# Reviewing a minibinder interface on Avd

This site on Avd, a diversity-generating retroelement protein from Burkholderiales, posed a problem of mixed chemistry. Its largely helical surface placed leucine, methionine and aromatic side chains beside arginines and other polar groups, which are costly to bury without hydrogen-bond partners. Every structure and binding outcome described here was computed, not measured.

Target sequence: MSTAARPNVSAVEAMYQFVLWLVPVLDGMPRSQKFLLGDRIQTTAMDVLDHLIEAAYSRERAALLRHANLGLEKLRFWMRMSKDLKLIDFKRYEHAARCIDDVGRQVGGWLKSNRPAGTTTPDAGADHAPPT

Starting binder, 65 residues: GPVEEAVAWAAYVVKVALKYGSYDKDELIDAYVDDFRKEYPDKPHDLDEVRRRLEKEFTEIFANQ

The two are predicted to dock like this:
């Protein structure tokens, strides 16, 4: 079992790398900006990571992955608001948007891999599905 | 100047933020005064004026919630 593939680790790893970048960025904000938006952004990001980690060890992971997707949509909205209010620069916003999109793609692929058993005989083209 | 600009910007941002969350007025004032102190360490005499203006602006902003 040591060589058995773990549940879609790439989503967890993508989110972990985003949090590693994000937390120092938020910690470096002026106190007012951290208080207004930064703390909420950080809490939501950690909640997404928590849900993805739990999904990696859960047989019934679909709800956890949907909650992670909701958190990603909140992060997308609040990063856009931070940019519009000039609380972060465009370069940081653009990077965050790319990271959130990447995690979203990984979560979407993971959700597709949880299809009911009746979908076990797809065409060969299904093996070219987006990353899980 | 720096005092007027900092207060006007804070008022604008806080008006927007209050549409989406709840905040303690006095903690926000303290945070903005602290930010001004760090950004303009050469203007310590302006800190009382910044606080006074923030108190006036935020009292009105929060009363309209």

Avd residues are always marked as the target's, and all others belong to the binder.

## 1. W9→Q and E60→K

The design combining W9→Q and E60→K was inferior by the score to the start, which remained the current lead. W9, in helix 1, had rested against target L85 and K86, while E60, in helix 3, had no stable contact. The variant could not be placed reliably, and neither substitution could be blamed alone.

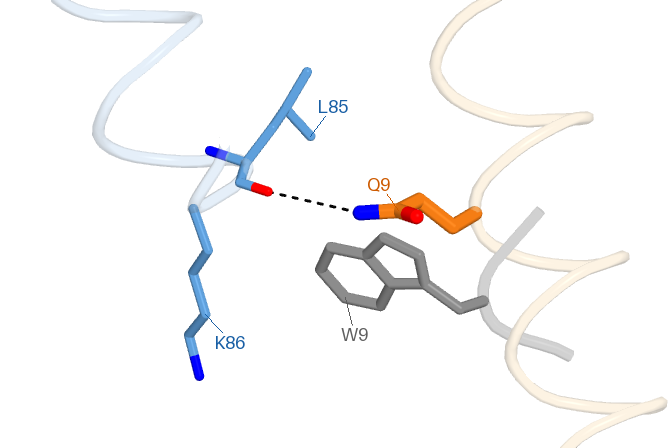
W9→Q beside target L85 and K86, with the old side chain gray, the new one orange and target residues blue. Throughout, dashed lines are the polar contacts of just the one model drawn; the text follows the consensus of the predictions, so the two can differ.

## 2. V13→I, A17→V and H45→E

Together, V13→I, A17→V and H45→E gave a predicted gain and were carried forward. In helix 1, V13 and A17 had only grazed target L36. Now I13 packed against target L85 and V17 against target L36, although E27 lost its packing on target F35. Position 45, in helix 3, made no lasting contact in either form. Slightly larger aliphatic groups plausibly filled space beside the leucines, but no substitution was tested separately.

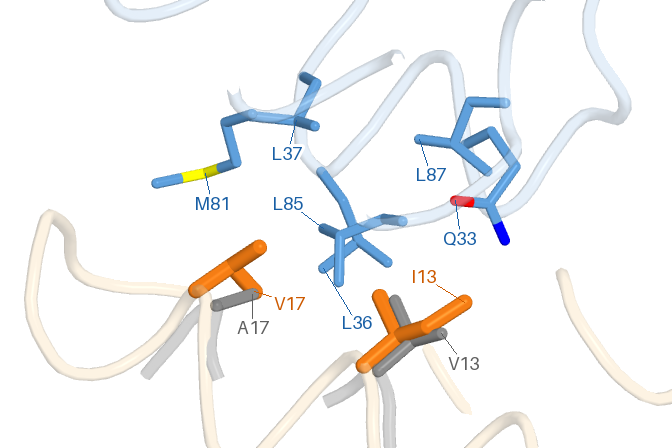
V13→I and A17→V among target residues including L36, L37 and L85.

## 3. E27→Y

With E27→Y, the design was superior by the score and became the current lead. The helix 2 glutamate had only brushed target R31 and F35, whereas tyrosine lay against that phenylalanine, with which A31 lost contact. An aromatic ring probably suited this nonpolar neighbor better than a carboxylate did.

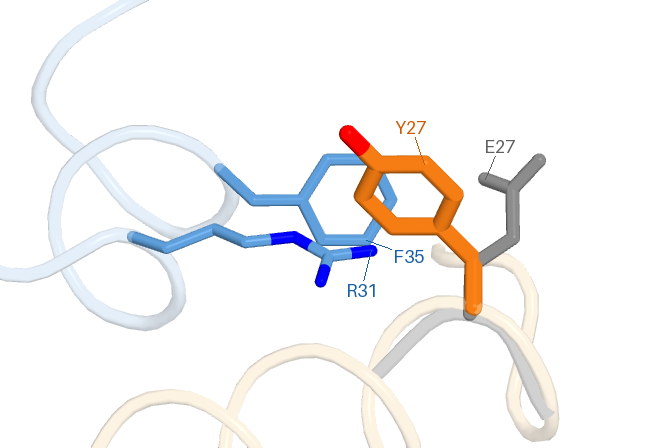
E27→Y next to target R31 and F35.

## 4. Y12→K

Y12→K produced a predicted gain and was kept. The helix 1 tyrosine had leaned on target L85, while lysine found no regular partner. That packing was evidently dispensable, though the contacts did not explain the improvement.

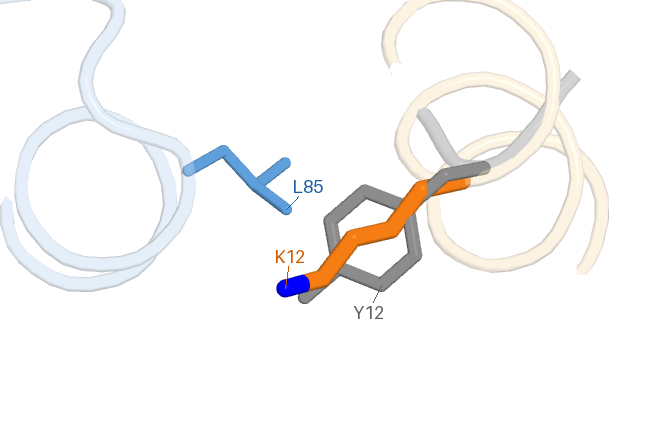
Y12→K shown with target L85.

## 5. Y23→E and Y32→E

A large predicted loss followed Y23→E and Y32→E, and the current lead stood. Loop residue Y23 had covered target F35 and L36 and hydrogen-bonded to the latter's backbone. Y32, in helix 2, had touched target S32 and L36. No dependable binding mode emerged, perhaps because carboxylates were poor replacements for rings over a nonpolar patch. The two effects could not be separated.

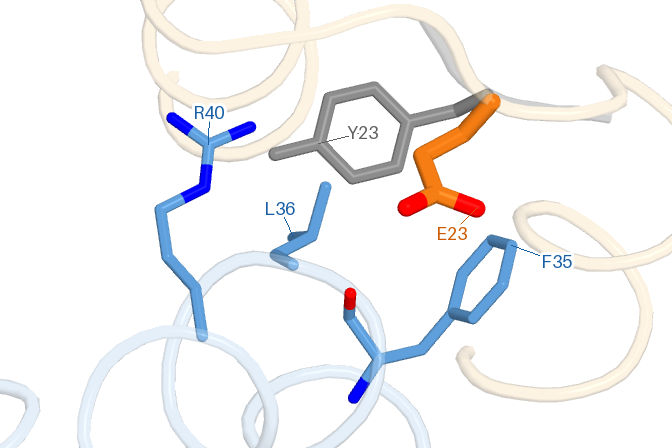
Y23→E laid onto the earlier design's pose, near target F35, L36 and R40.

## 6. V17→Y

V17→Y was far inferior by the score and was dropped. Valine had nestled against target L36 and L37 from helix 1, and the tyrosine variant had no convincing placement. Since both alanine and valine had been accommodated, the likely problem was too little room for a ring.

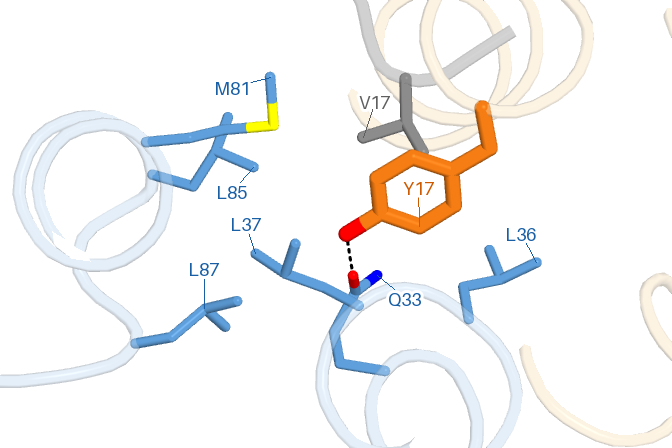
V17→Y among target residues including Q33, L36, L37 and M81.

## 7. Y20→W

The substitution Y20→W brought a large predicted loss and was not retained. Y20, in helix 1, had packed against target F77, W78 and M81, with its backbone hydrogen-bonded to target R40. With tryptophan, the complex became uncertain. The larger indole may not have fitted this hydrophobic cluster, despite being aromatic.

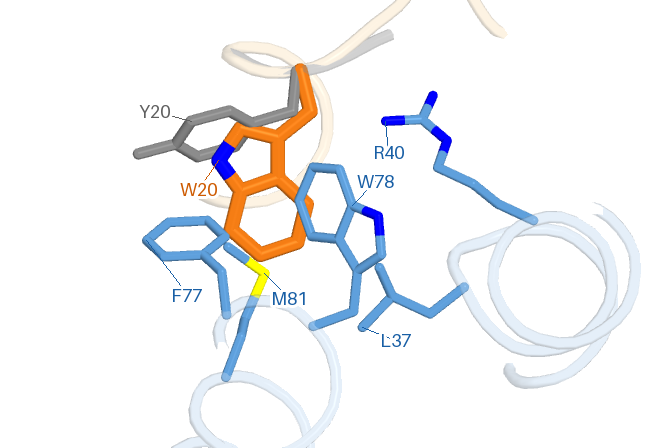
Y20→W superimposed on the earlier design's pose, with target R40, F77, W78 and M81.

## 8. W9→Q and E39→K

Pairing W9→Q with E39→K was superior by the score, and both entered the current lead. Glutamine gave up the tryptophan's contacts with target L85 and K86, and position 39, in helix 2, had no steady contact before or after. The contacts therefore left the gain unexplained. W9→Q had also appeared in the inferior first design, so the accompanying substitution or the intervening changes apparently mattered.

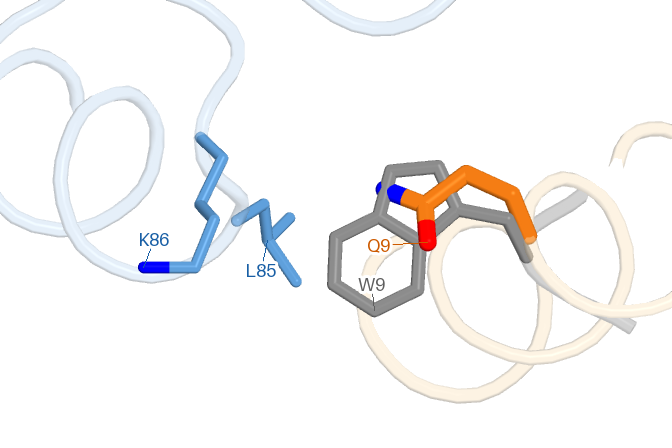
W9→Q alongside target L85 and K86.

## 9. A31→L, Y32→H and D34→S

The helix 2 substitutions A31→L, Y32→H and D34→S caused a large predicted loss and were discarded. A31 had sat against target R31 and S32, Y32 had met target S32 and L36, and D34 had formed a salt bridge with target R31. The variant lacked a reliable pose. Crowding, reduced ring coverage and loss of the charge pair were all possible causes.

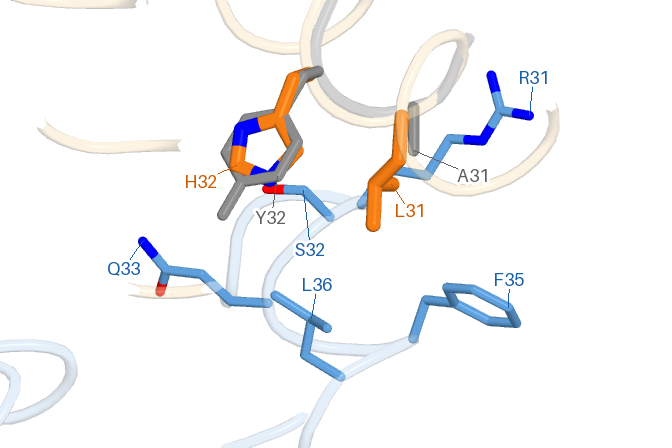
A31→L and Y32→H laid onto the earlier design's pose, near target R31, S32, F35 and L36.

## 10. Y27→L

Y27→L was inferior by the score, so tyrosine stayed. Leucine still reached target F35, but I13 lost contact with target L85 and V16 with target M81. Those changes in the other helix suggested a shift in how the binder sat. Tyrosine had now outscored both glutamate and leucine, consistent with a preference for a ring here.

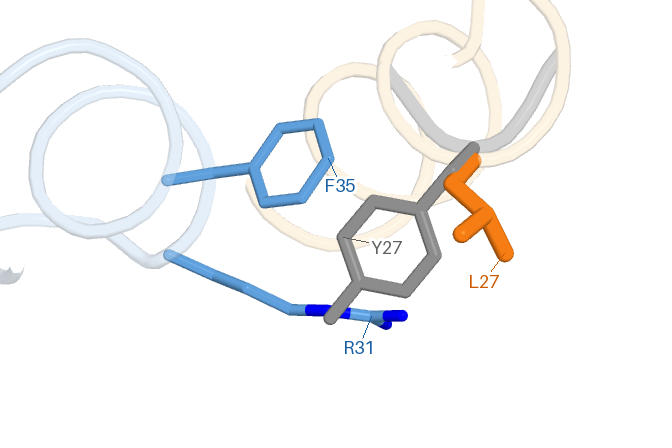
Y27→L beside target R31 and F35.

## 11. Y23→E and D24→E

The loop substitutions Y23→E and D24→E left the design far inferior by the score, and neither was kept. In the current lead, Y23 hydrogen-bonded to target R40 in addition to its contacts with target F35 and L36, while D24 only skimmed target F35. No trustworthy complex was predicted. Losing the ring seemed the likelier cause, although Y23→E was never tested alone.

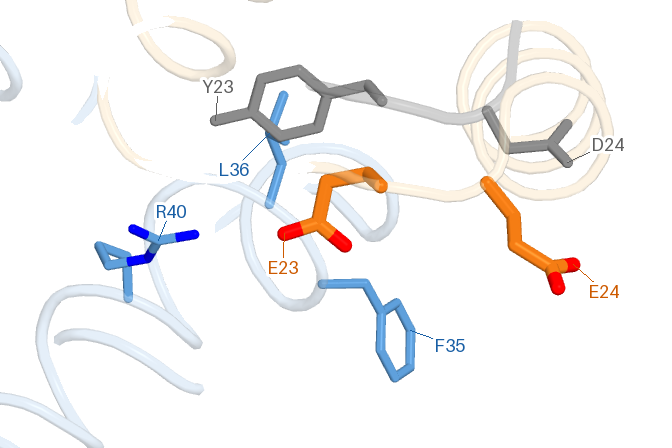
Y23→E and D24→E with target F35, L36 and R40.

## 12. I13→N, D24→E and D35→N

Combining I13→N, D24→E and D35→N gave a large predicted loss, leaving the current lead unchanged. I13 had touched target L85 and L87, and D24 had been peripheral. D35, in helix 2, had lain against target P30 and R31, hydrogen-bonding to the backbone of target R31 and S32 and to the serine's side chain. The variant's placement was unresolved. Asparagine could have weakened either the hydrophobic packing at 13 or the network at 35, where an amide offered fewer acceptors than a carboxylate.

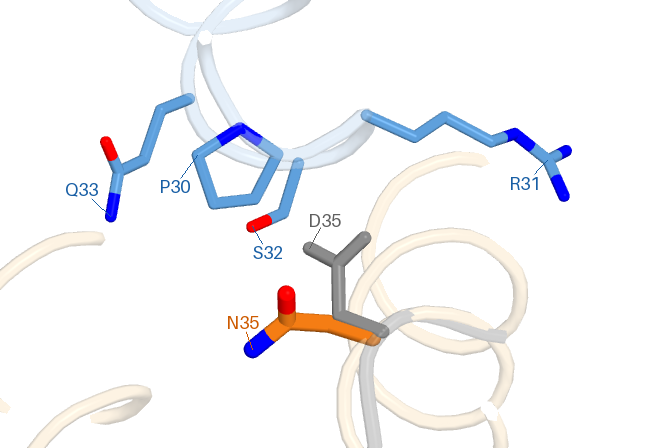
D35→N overlaid on the earlier design's pose, with target P30, R31, S32 and Q33.

## 13. V14→R

V14→R proved far inferior by the score and was set aside. The helix 1 valine had contacted target L36, and the arginine variant found no well-defined position on Avd. A long, charged side chain was probably hard to accommodate in the nonpolar packing around that leucine.

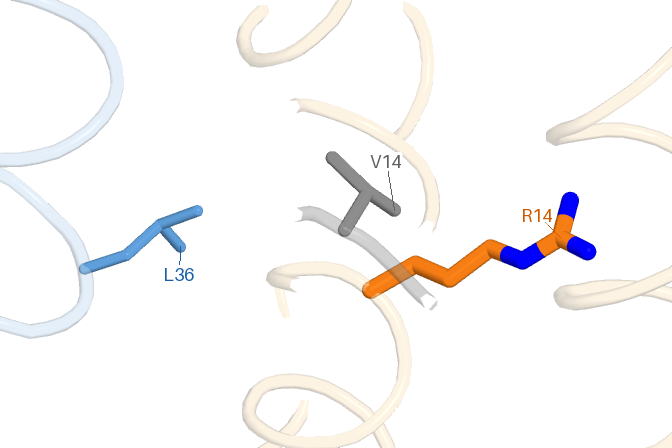
V14→R next to target L36.

## 14. Y32→W

Y32→W resulted in a large predicted loss and was not adopted. Tryptophan preserved the tyrosine's contacts with target S32 and L36, but V14 separated from target L36 and V16 from target M81. The bulkier ring may have held its own place at the expense of helix 1.

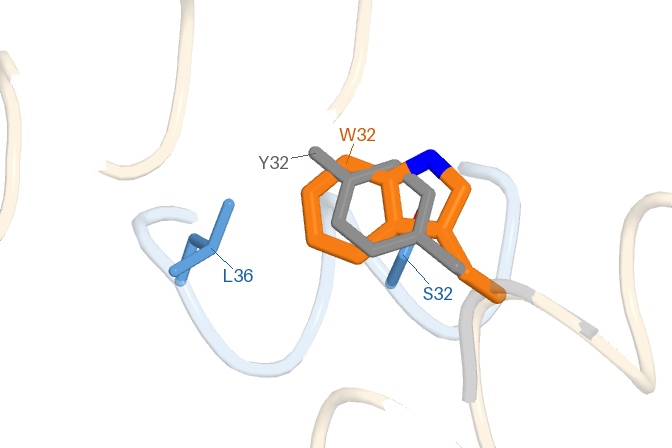
Y32→W beside target S32 and L36.

## 15. L28→M

The L28→M design was far inferior by the score, and leucine remained. Both side chains packed against target F35 and L36 from helix 2, so the contacts offered no explanation. Leucine's branched shape may have fitted better than the more flexible methionine.

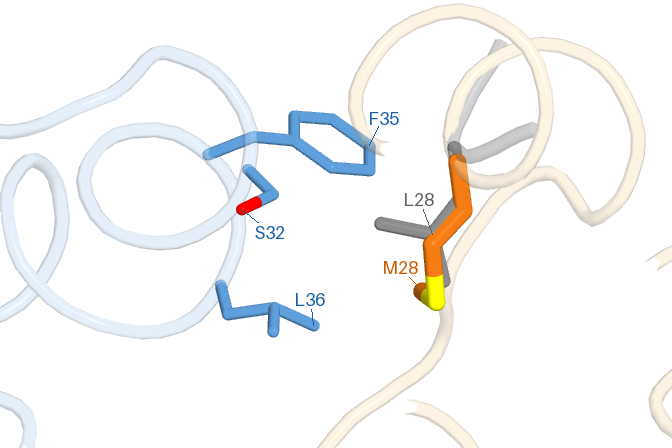
L28→M with target S32, F35 and L36.

## 16. L28→H

L28→H led to a large predicted loss and was rejected. Where leucine had engaged target F35 and L36, histidine yielded no credible bound arrangement. A flat, polar ring presumably matched neither the shape nor the chemistry of this patch.

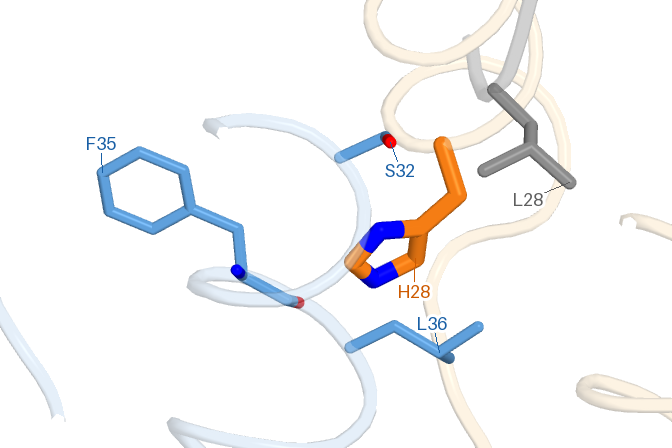
L28→H near target S32, F35 and L36.

## 17. Y32→H

On its own, Y32→H was far inferior by the score, so the current lead held. Histidine touched target S32 but no longer target L36. Elsewhere, I13 gained contact with target L36, V16 traded target L85 for target W78, and Y23 gained a hydrogen bond to target D39, while Y20 lost target F77 and M81. The smaller, more polar ring appeared to reseat the binder, and the new contacts did not compensate.

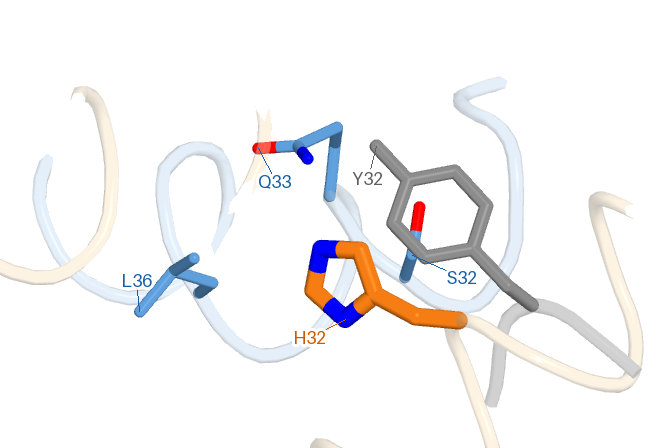
Y32→H alongside target S32, Q33 and L36.

## 18. Q9→M and L28→F

Q9→M with L28→F registered a large predicted loss, and neither was carried forward. Q9 had made no persistent contact, whereas L28 had rested on target F35 and L36. The variant could not be positioned with confidence. A misfit at 28 would agree with the methionine and histidine results, though Q9→M could not be excluded as a cause.

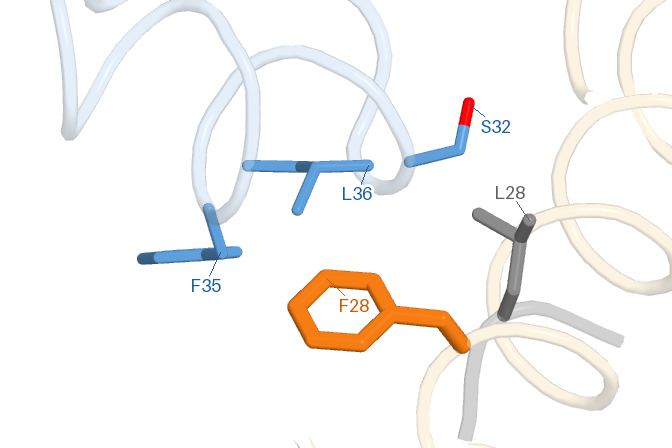
L28→F beside target S32, F35 and L36.

## What the predictions favored

Design 8 was the best overall, far superior by the score to the start, with a confidently predicted interface. It carried W9→Q, Y12→K, V13→I, A17→V, E27→Y, E39→K and H45→E.

Final sequence: GPVEEAVAQAAKIVKVVLKYGSYDKDYLIDAYVDDFRKKYPDKPEDLDEVRRRLEKEFTEIFANQ

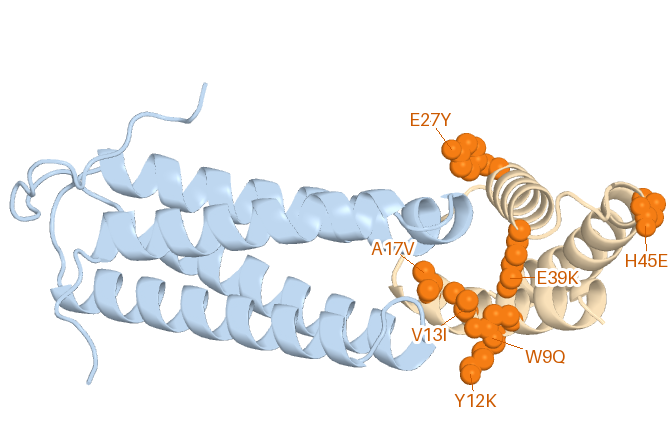
The final complex, with the target pale blue, the binder pale orange and side chains that differ from the start as orange spheres.

The predictions favored closely fitted nonpolar packing around target F35 and L36, supplied by valines at 14 and 17, leucine at 28 and tyrosines at 23, 27 and 32. A second patch paired Y20 with target F77, W78 and M81, while the aliphatic I13 and V16 together covered target M81, L85 and L87. At the polar end, the best design kept a small A31 and two aspartates, with D34 pairing with target R31 and D35 accepting hydrogen bonds from target R31 and S32. These three were changed only in combinations, so their individual requirements remained less certain.

Aromatic residues at 9 and 12 were unnecessary. The predictions disfavored adding charged or polar groups to the packing around target L36, enlarging the side chains of V17, Y20 or Y32, and replacing L28 even with methionine. They favored side chains matched to the site in shape as well as in hydrophobicity.